The target is a STAS domain-containing protein from Nitrospirales, possibly just one domain of it. Its site is mostly helical, a patch of leucines, isoleucines and small residues bordered by charged side chains.

Target sequence: MLVRARWENETRILLLSGRFDKSGRVPVETALAAGEGRPCNRVVMDFSRVSSMDSAGIGRLLLLYHSLRRKGVALTVINPKPSVEGLLHLASLANIIPITQEKPEVRSVA

Starting design, an 83-residue minibinder: MTLVEQLIAKYLELQAAMDADDVPGVHEAANEMARLAREIRRVSPPEDVRYARSLMWAAYLMLERFLARHGLGAEKEYGGQFN

The two are predicted to dock like this:
Amino acid sequence: MLVRARWENETRILLLSGRFDKSGRVPVETALAAGEGRPCNRVVMDFSRVSSMDSAGIGRLLLLYHSLRRKGVALTVINPKPSVEGLLHLASLANIIPITQEKPEVRSVA
Amino acid sequence: MTLVEQLIAKYLELQAAMDADDVPGVHEAANEMARLAREIRRVSPPEDVRYARSLMWAAYLMLERFLARHGLGAEKEYGGQFN
């Protein structure tokens, strides 16, 4: 799994690509670590390019949520494909982590 | 350590035991997770109950796959304790 990251004000935007499984921990942690030293109140994980997800990936997402919550940082998932969104709802993650559908290319002048 | 943090620690122990193919360790961690989840349901705030439910779901799916590799079934071994 690959992660590209950018800033939008105090929001850290992560664009994920590929299979979200137990191997997703390091790329996500690396992208968040690269953003350290700048105020962050929210992380948005863009799932538009996530091809599949398994139970280990669900666990990783839950562990990330807990870690960010302890730091007072909100977590949102956007644009999961239907199969991945179904899995997230089956695991009841929508009751914990907001999941929304937004346009994949949001271009705004900061 | 909060109950949720204890549950997370056991989830990581479960995952490590599976990676090591340590069947007794998997059973031990899974049983402890079930105990912690019951305690969370009894005494913890609703947000922690919801979190624990989702983490138990993730653990159950991993358990099902692991036990199938060993000729066992998660329902037969744990009887829905993770639901």

Nothing here comes from a binding experiment; every structure and effect is a prediction.

Step 1 edits the binder's first helix, valine 4 to histidine and isoleucine 8 to glutamate, and predicted binding is greatly reduced. Ile8 lies against the target's Leu63 and His66. Glu8 keeps those neighbours and adds polar bonds to target His66 and Arg70, while His4 settles against His66. However, binder Glu5 loses its Arg70 salt bridge and binder Tyr51 a hydrogen bond. Burying a carboxylate beside leucine may be costly, though neither edit is tested alone.

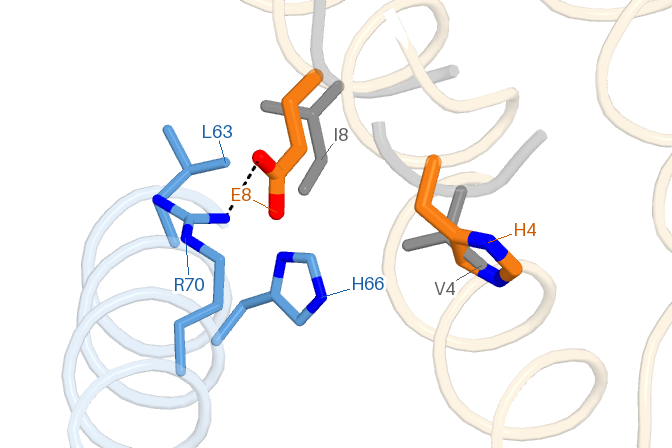
Isoleucine 8 to glutamate and valine 4 to histidine near target Leu63, His66 and Arg70, with old side chains gray, new ones orange and target residues blue. In every panel, a dashed line is a polar contact in that particular model; the text counts only contacts that most of the models share.

Step 2 changes tyrosine 51 to phenylalanine and serine 54 to tyrosine in the third helix, which is predicted to weaken binding sharply. Tyr51 hydrogen-bonds to the target backbone at Leu62, and Ser54 at Ala91 and Ser92. These bonds disappear, as does ring contact with target Tyr65 and His66. Bulky Tyr54 may also push the helix away, since binder Ala58 leaves target Ile58.

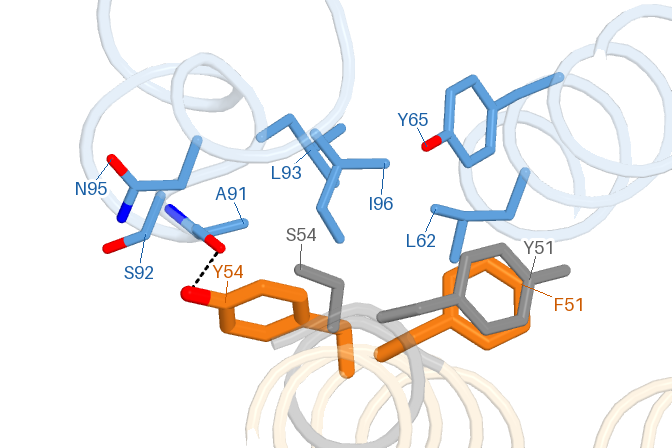
Tyrosine 51 to phenylalanine and serine 54 to tyrosine, with target Leu62, Tyr65, Ala91, Ser92 and Ile96.

Step 3, leucine 55 to glutamate, is predicted to diminish binding greatly. This third-helix leucine rests on target Leu62, and the variant cannot be placed reliably. A charge probably suits this greasy spot poorly.

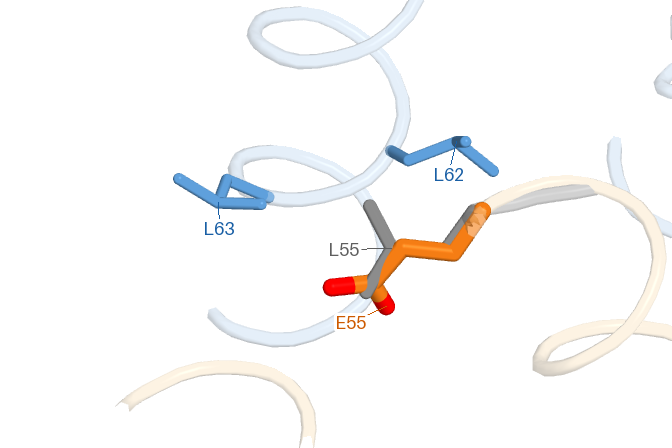
Leucine 55 to glutamate, overlaid on the earlier pose beside target Leu62 and Leu63.

In step 4, glycine 73 to aspartate is predicted to boost binding. Neither residue makes lasting target contact from this loop, so the interface offers no explanation. Asp73 enters the working design, the best variant so far and the base for further edits.

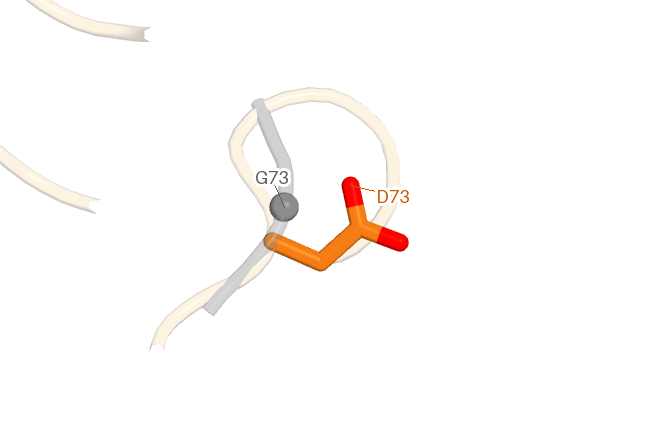
Glycine 73 to aspartate, with no target residue close enough to draw.

Step 5, valine 43 to threonine, leaves predicted binding essentially unchanged. These similarly shaped residues sit in the second helix without engaging the target. Val43 stays.

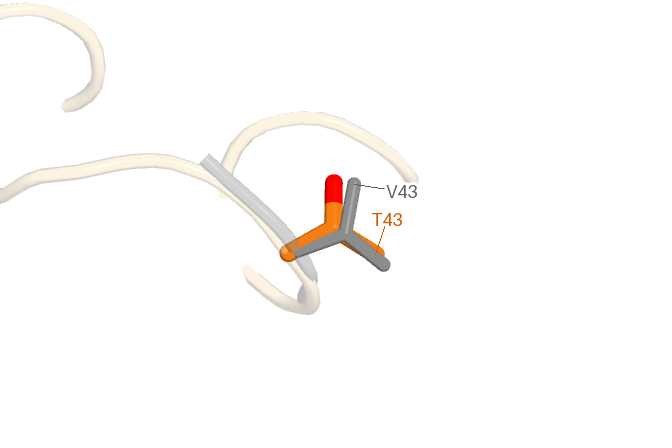
Valine 43 to threonine, with no target residue nearby.

Step 6 combines glutamate 5 to leucine with tryptophan 57 to leucine, and predicted binding is severely reduced. In the working design, Glu5 only grazes target His66 and Arg70, whereas Trp57, on the third helix, covers target Leu87, Leu90 and Ala91. Losing that broad ring could matter, but the variant's placement is uncertain and either edit may be responsible.

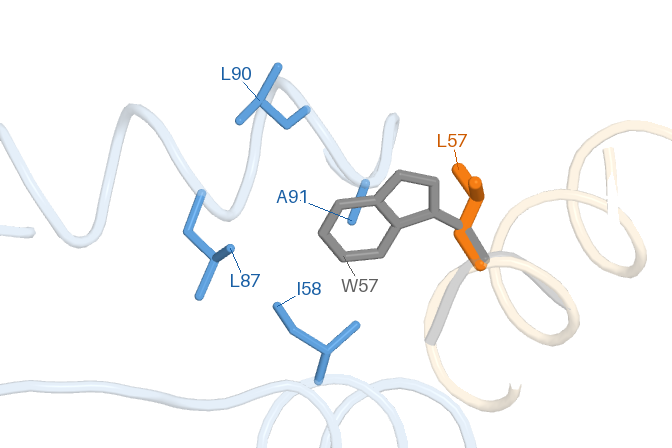
Tryptophan 57 to leucine, superimposed on the earlier pose near target Ile58, Leu87, Leu90 and Ala91.

Step 7 pairs tyrosine 11 to glycine with aspartate 48 to tyrosine and is predicted to weaken binding drastically. Tyr11, on the first helix, covers target Gly59 and Leu63, while Asp48, on the third, merely brushes target Arg69. No dependable arrangement emerges. Glycine removes the ring and may loosen the helix, though the edits' effects cannot be separated.

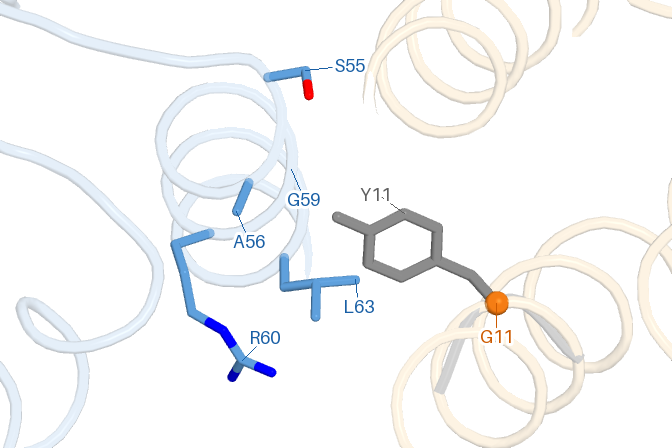
Tyrosine 11 to glycine, overlaid on the earlier pose near target Gly59 and Leu63.

With step 8, tyrosine 11 to isoleucine, predicted binding is greatly reduced. The modelled complex is again unreliable, so hydrophobicity alone seems insufficient. A flat ring may cover the backbone exposed at target Gly59 in a way neither isoleucine nor glycine can.

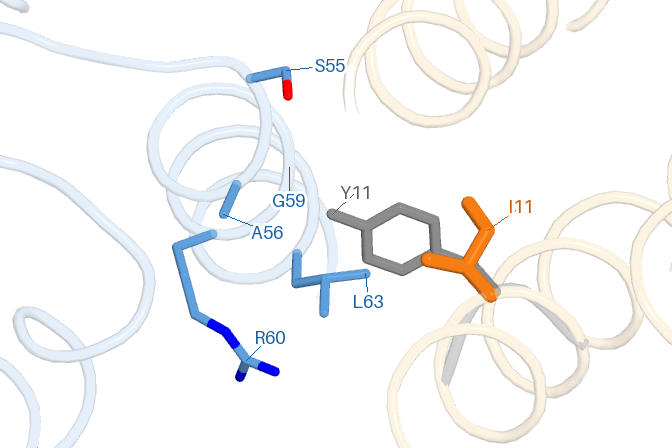
Tyrosine 11 to isoleucine, set on the earlier pose beside target Gly59 and Leu63.

Step 9 changes tryptophan 57 to methionine, and predicted binding holds about level. Met57 keeps target Ala91 but gives up Leu87 and Leu90, while binder Tyr51 gains contact with target Ile96. A flexible hydrophobic chain can apparently stand in for the ring. The working design retains Trp57.

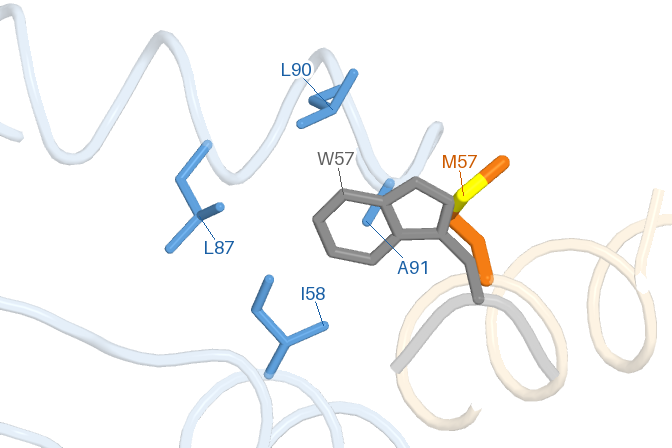
Tryptophan 57 to methionine, with target Ile58, Leu87, Leu90 and Ala91.

Step 10, serine 54 to aspartate, is predicted to diminish binding sharply. Ser54 tucks against target Leu62 and hydrogen-bonds to the Ala91 backbone; with aspartate, the binder finds no convincing position. Together with the tyrosine variant, this suggests a niche for something small and uncharged.

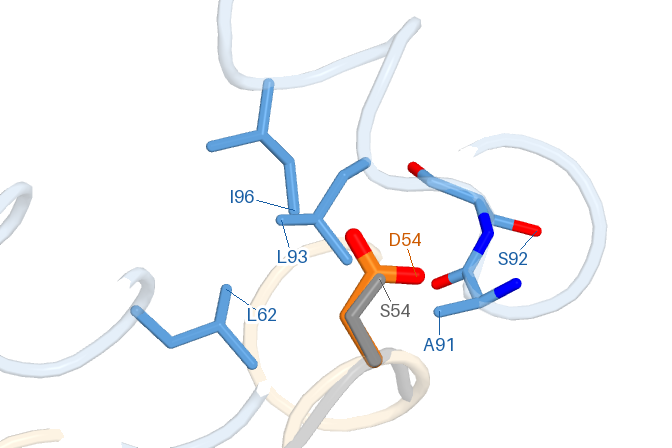
Serine 54 to aspartate, overlaid on the earlier pose among target Leu62, Ala91 and Ser92.

In step 11, leucine 61 to arginine is predicted to strengthen binding. Both side chains lean on target Ser55 from the third helix, and no new salt bridge appears. Arginine may suit this polar edge better, but the contacts do not establish why. Arg61 joins the working design.

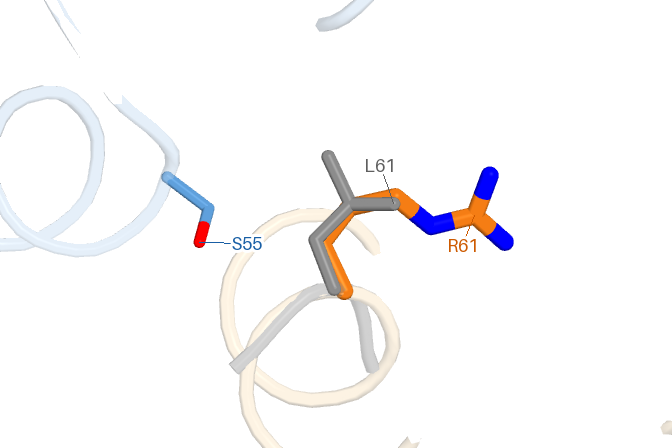
Leucine 61 to arginine beside target Ser55.

Step 12 edits the next residue, methionine 62 to glutamine, and predicted binding is greatly reduced. Met62 sits against target Ser55 and Ala56. Glutamine is similar in length but more polar, and without a trustworthy model of this complex the cause remains unclear.

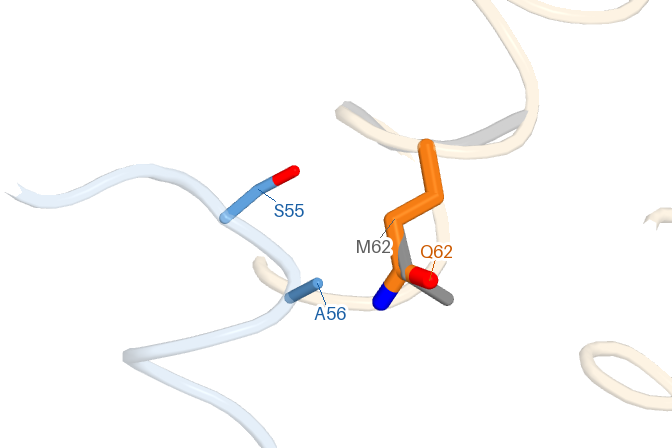
Methionine 62 to glutamine, superimposed on the earlier pose near target Ser55 and Ala56.

Step 13, alanine 34 to isoleucine, makes little difference to predicted binding. This second-helix position stays off the interface. A salt bridge appears elsewhere, between binder Asp48 and target Arg69, without evident benefit, and Ala34 is kept.

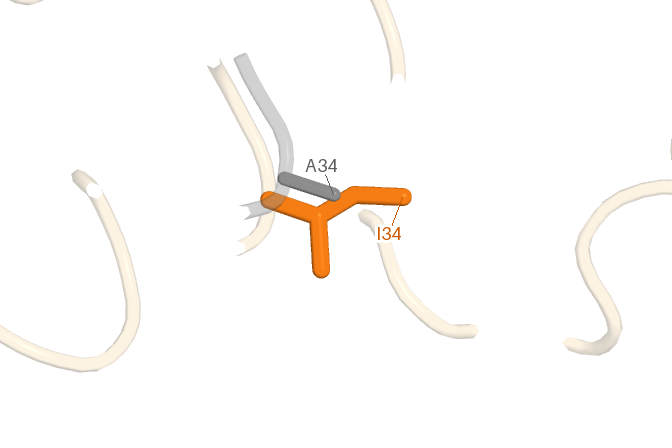
Alanine 34 to isoleucine, with no target residue within drawing range.

After step 14, leucine 12 to glutamine, predicted binding is about unchanged. Leu12, on the first helix, skims target Arg60 and Leu63, while Gln12 rests more fully on Leu63. The position seems to tolerate polarity, but the working design stays as it is.

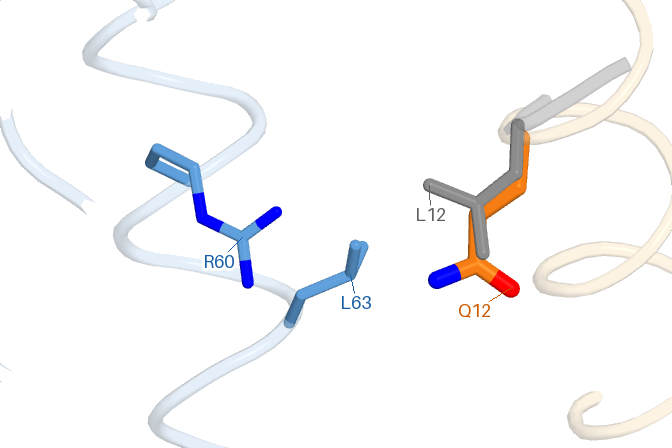
Leucine 12 to glutamine near target Arg60 and Leu63.

Step 15 combines leucine 12 to glutamine with methionine 62 to glutamine, and predicted binding is improved. Gln12 again meets target Leu63. Gln62 preserves methionine's contacts with target Ser55 and Ala56 and adds a hydrogen bond to the Ser55 backbone. That bond may help, yet on the same background Gln62 alone is strongly unfavorable and Gln12 alone neutral. The contacts do not explain this interdependence. Both edits are carried forward.

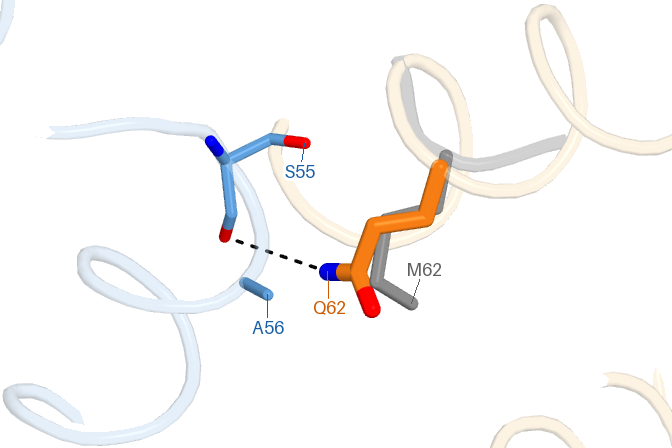
Methionine 62 to glutamine, with target Ser55 and Ala56.

Step 16, tryptophan 57 to alanine with arginine 65 to glutamine, is predicted to weaken binding. Ala57 loses the ring's contacts with target Leu90 and Ala91. Farther along the third helix, Arg65 lightly touches target Asp54 and Ser55, and Gln65 only Ser55. Lost hydrophobic cover is a plausible cause, although removing a positive charge near Asp54 may contribute.

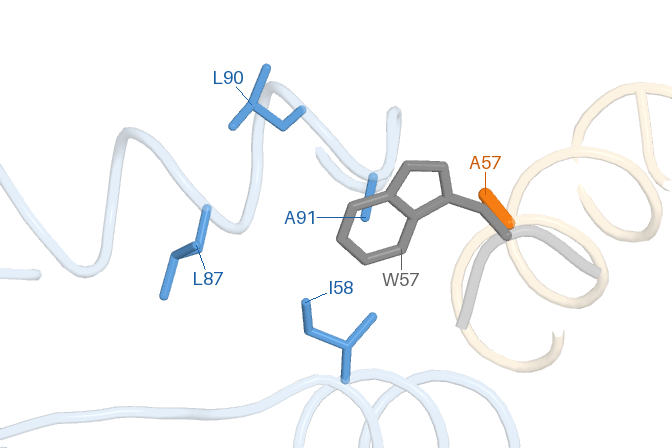
Tryptophan 57 to alanine, with target Ile58, Leu87, Leu90 and Ala91.

The best design overall comes from step 15 and carries Gln12, Arg61, Gln62 and Asp73. Its predicted binding is greatly improved over the start, and its interface is modelled with confidence.

Final sequence: MTLVEQLIAKYQELQAAMDADDVPGVHEAANEMARLAREIRRVSPPEDVRYARSLMWAAYRQLERFLARHGLDAEKEYGGQFN

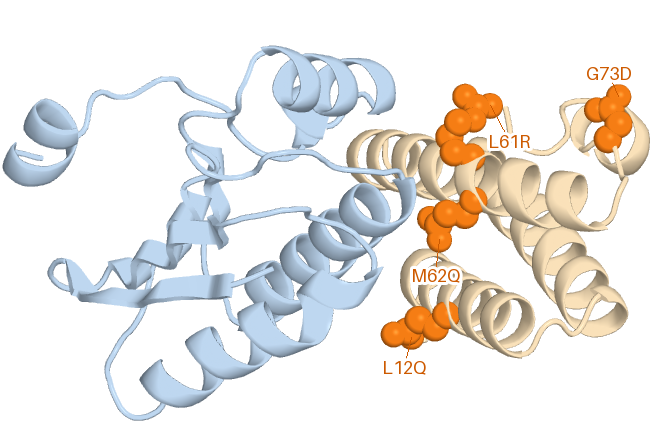
The whole final complex, target pale blue and binder pale orange, with side chains that differ from the start as orange spheres.

For this target, the predictions favor a hydrophobic centre presented by two helices: binder Ile8 and an aromatic Tyr11 over target Leu63, Leu55 on target Leu62, and Ala58 on target Ile58. Binder position 57 suits a sizeable hydrophobic residue, tryptophan or methionine, against target Ala91. The binder's Tyr51 and small Ser54 add hydrogen bonds to the target backbone.

Around that centre, binder Glu5, Asp19 and Glu47 pair with target Arg70, Lys22 and Arg69, respectively. Near target Ser55, the predictions favor binder Arg61, and Gln62 only when accompanied by Gln12; away from the interface they favor Asp73. They argue against carboxylates at binder positions 54 and 55 and against removing the ring at 11. Paired edits also suggest, less firmly, avoiding charge at 8, bulk at 54 and a very small side chain at 57.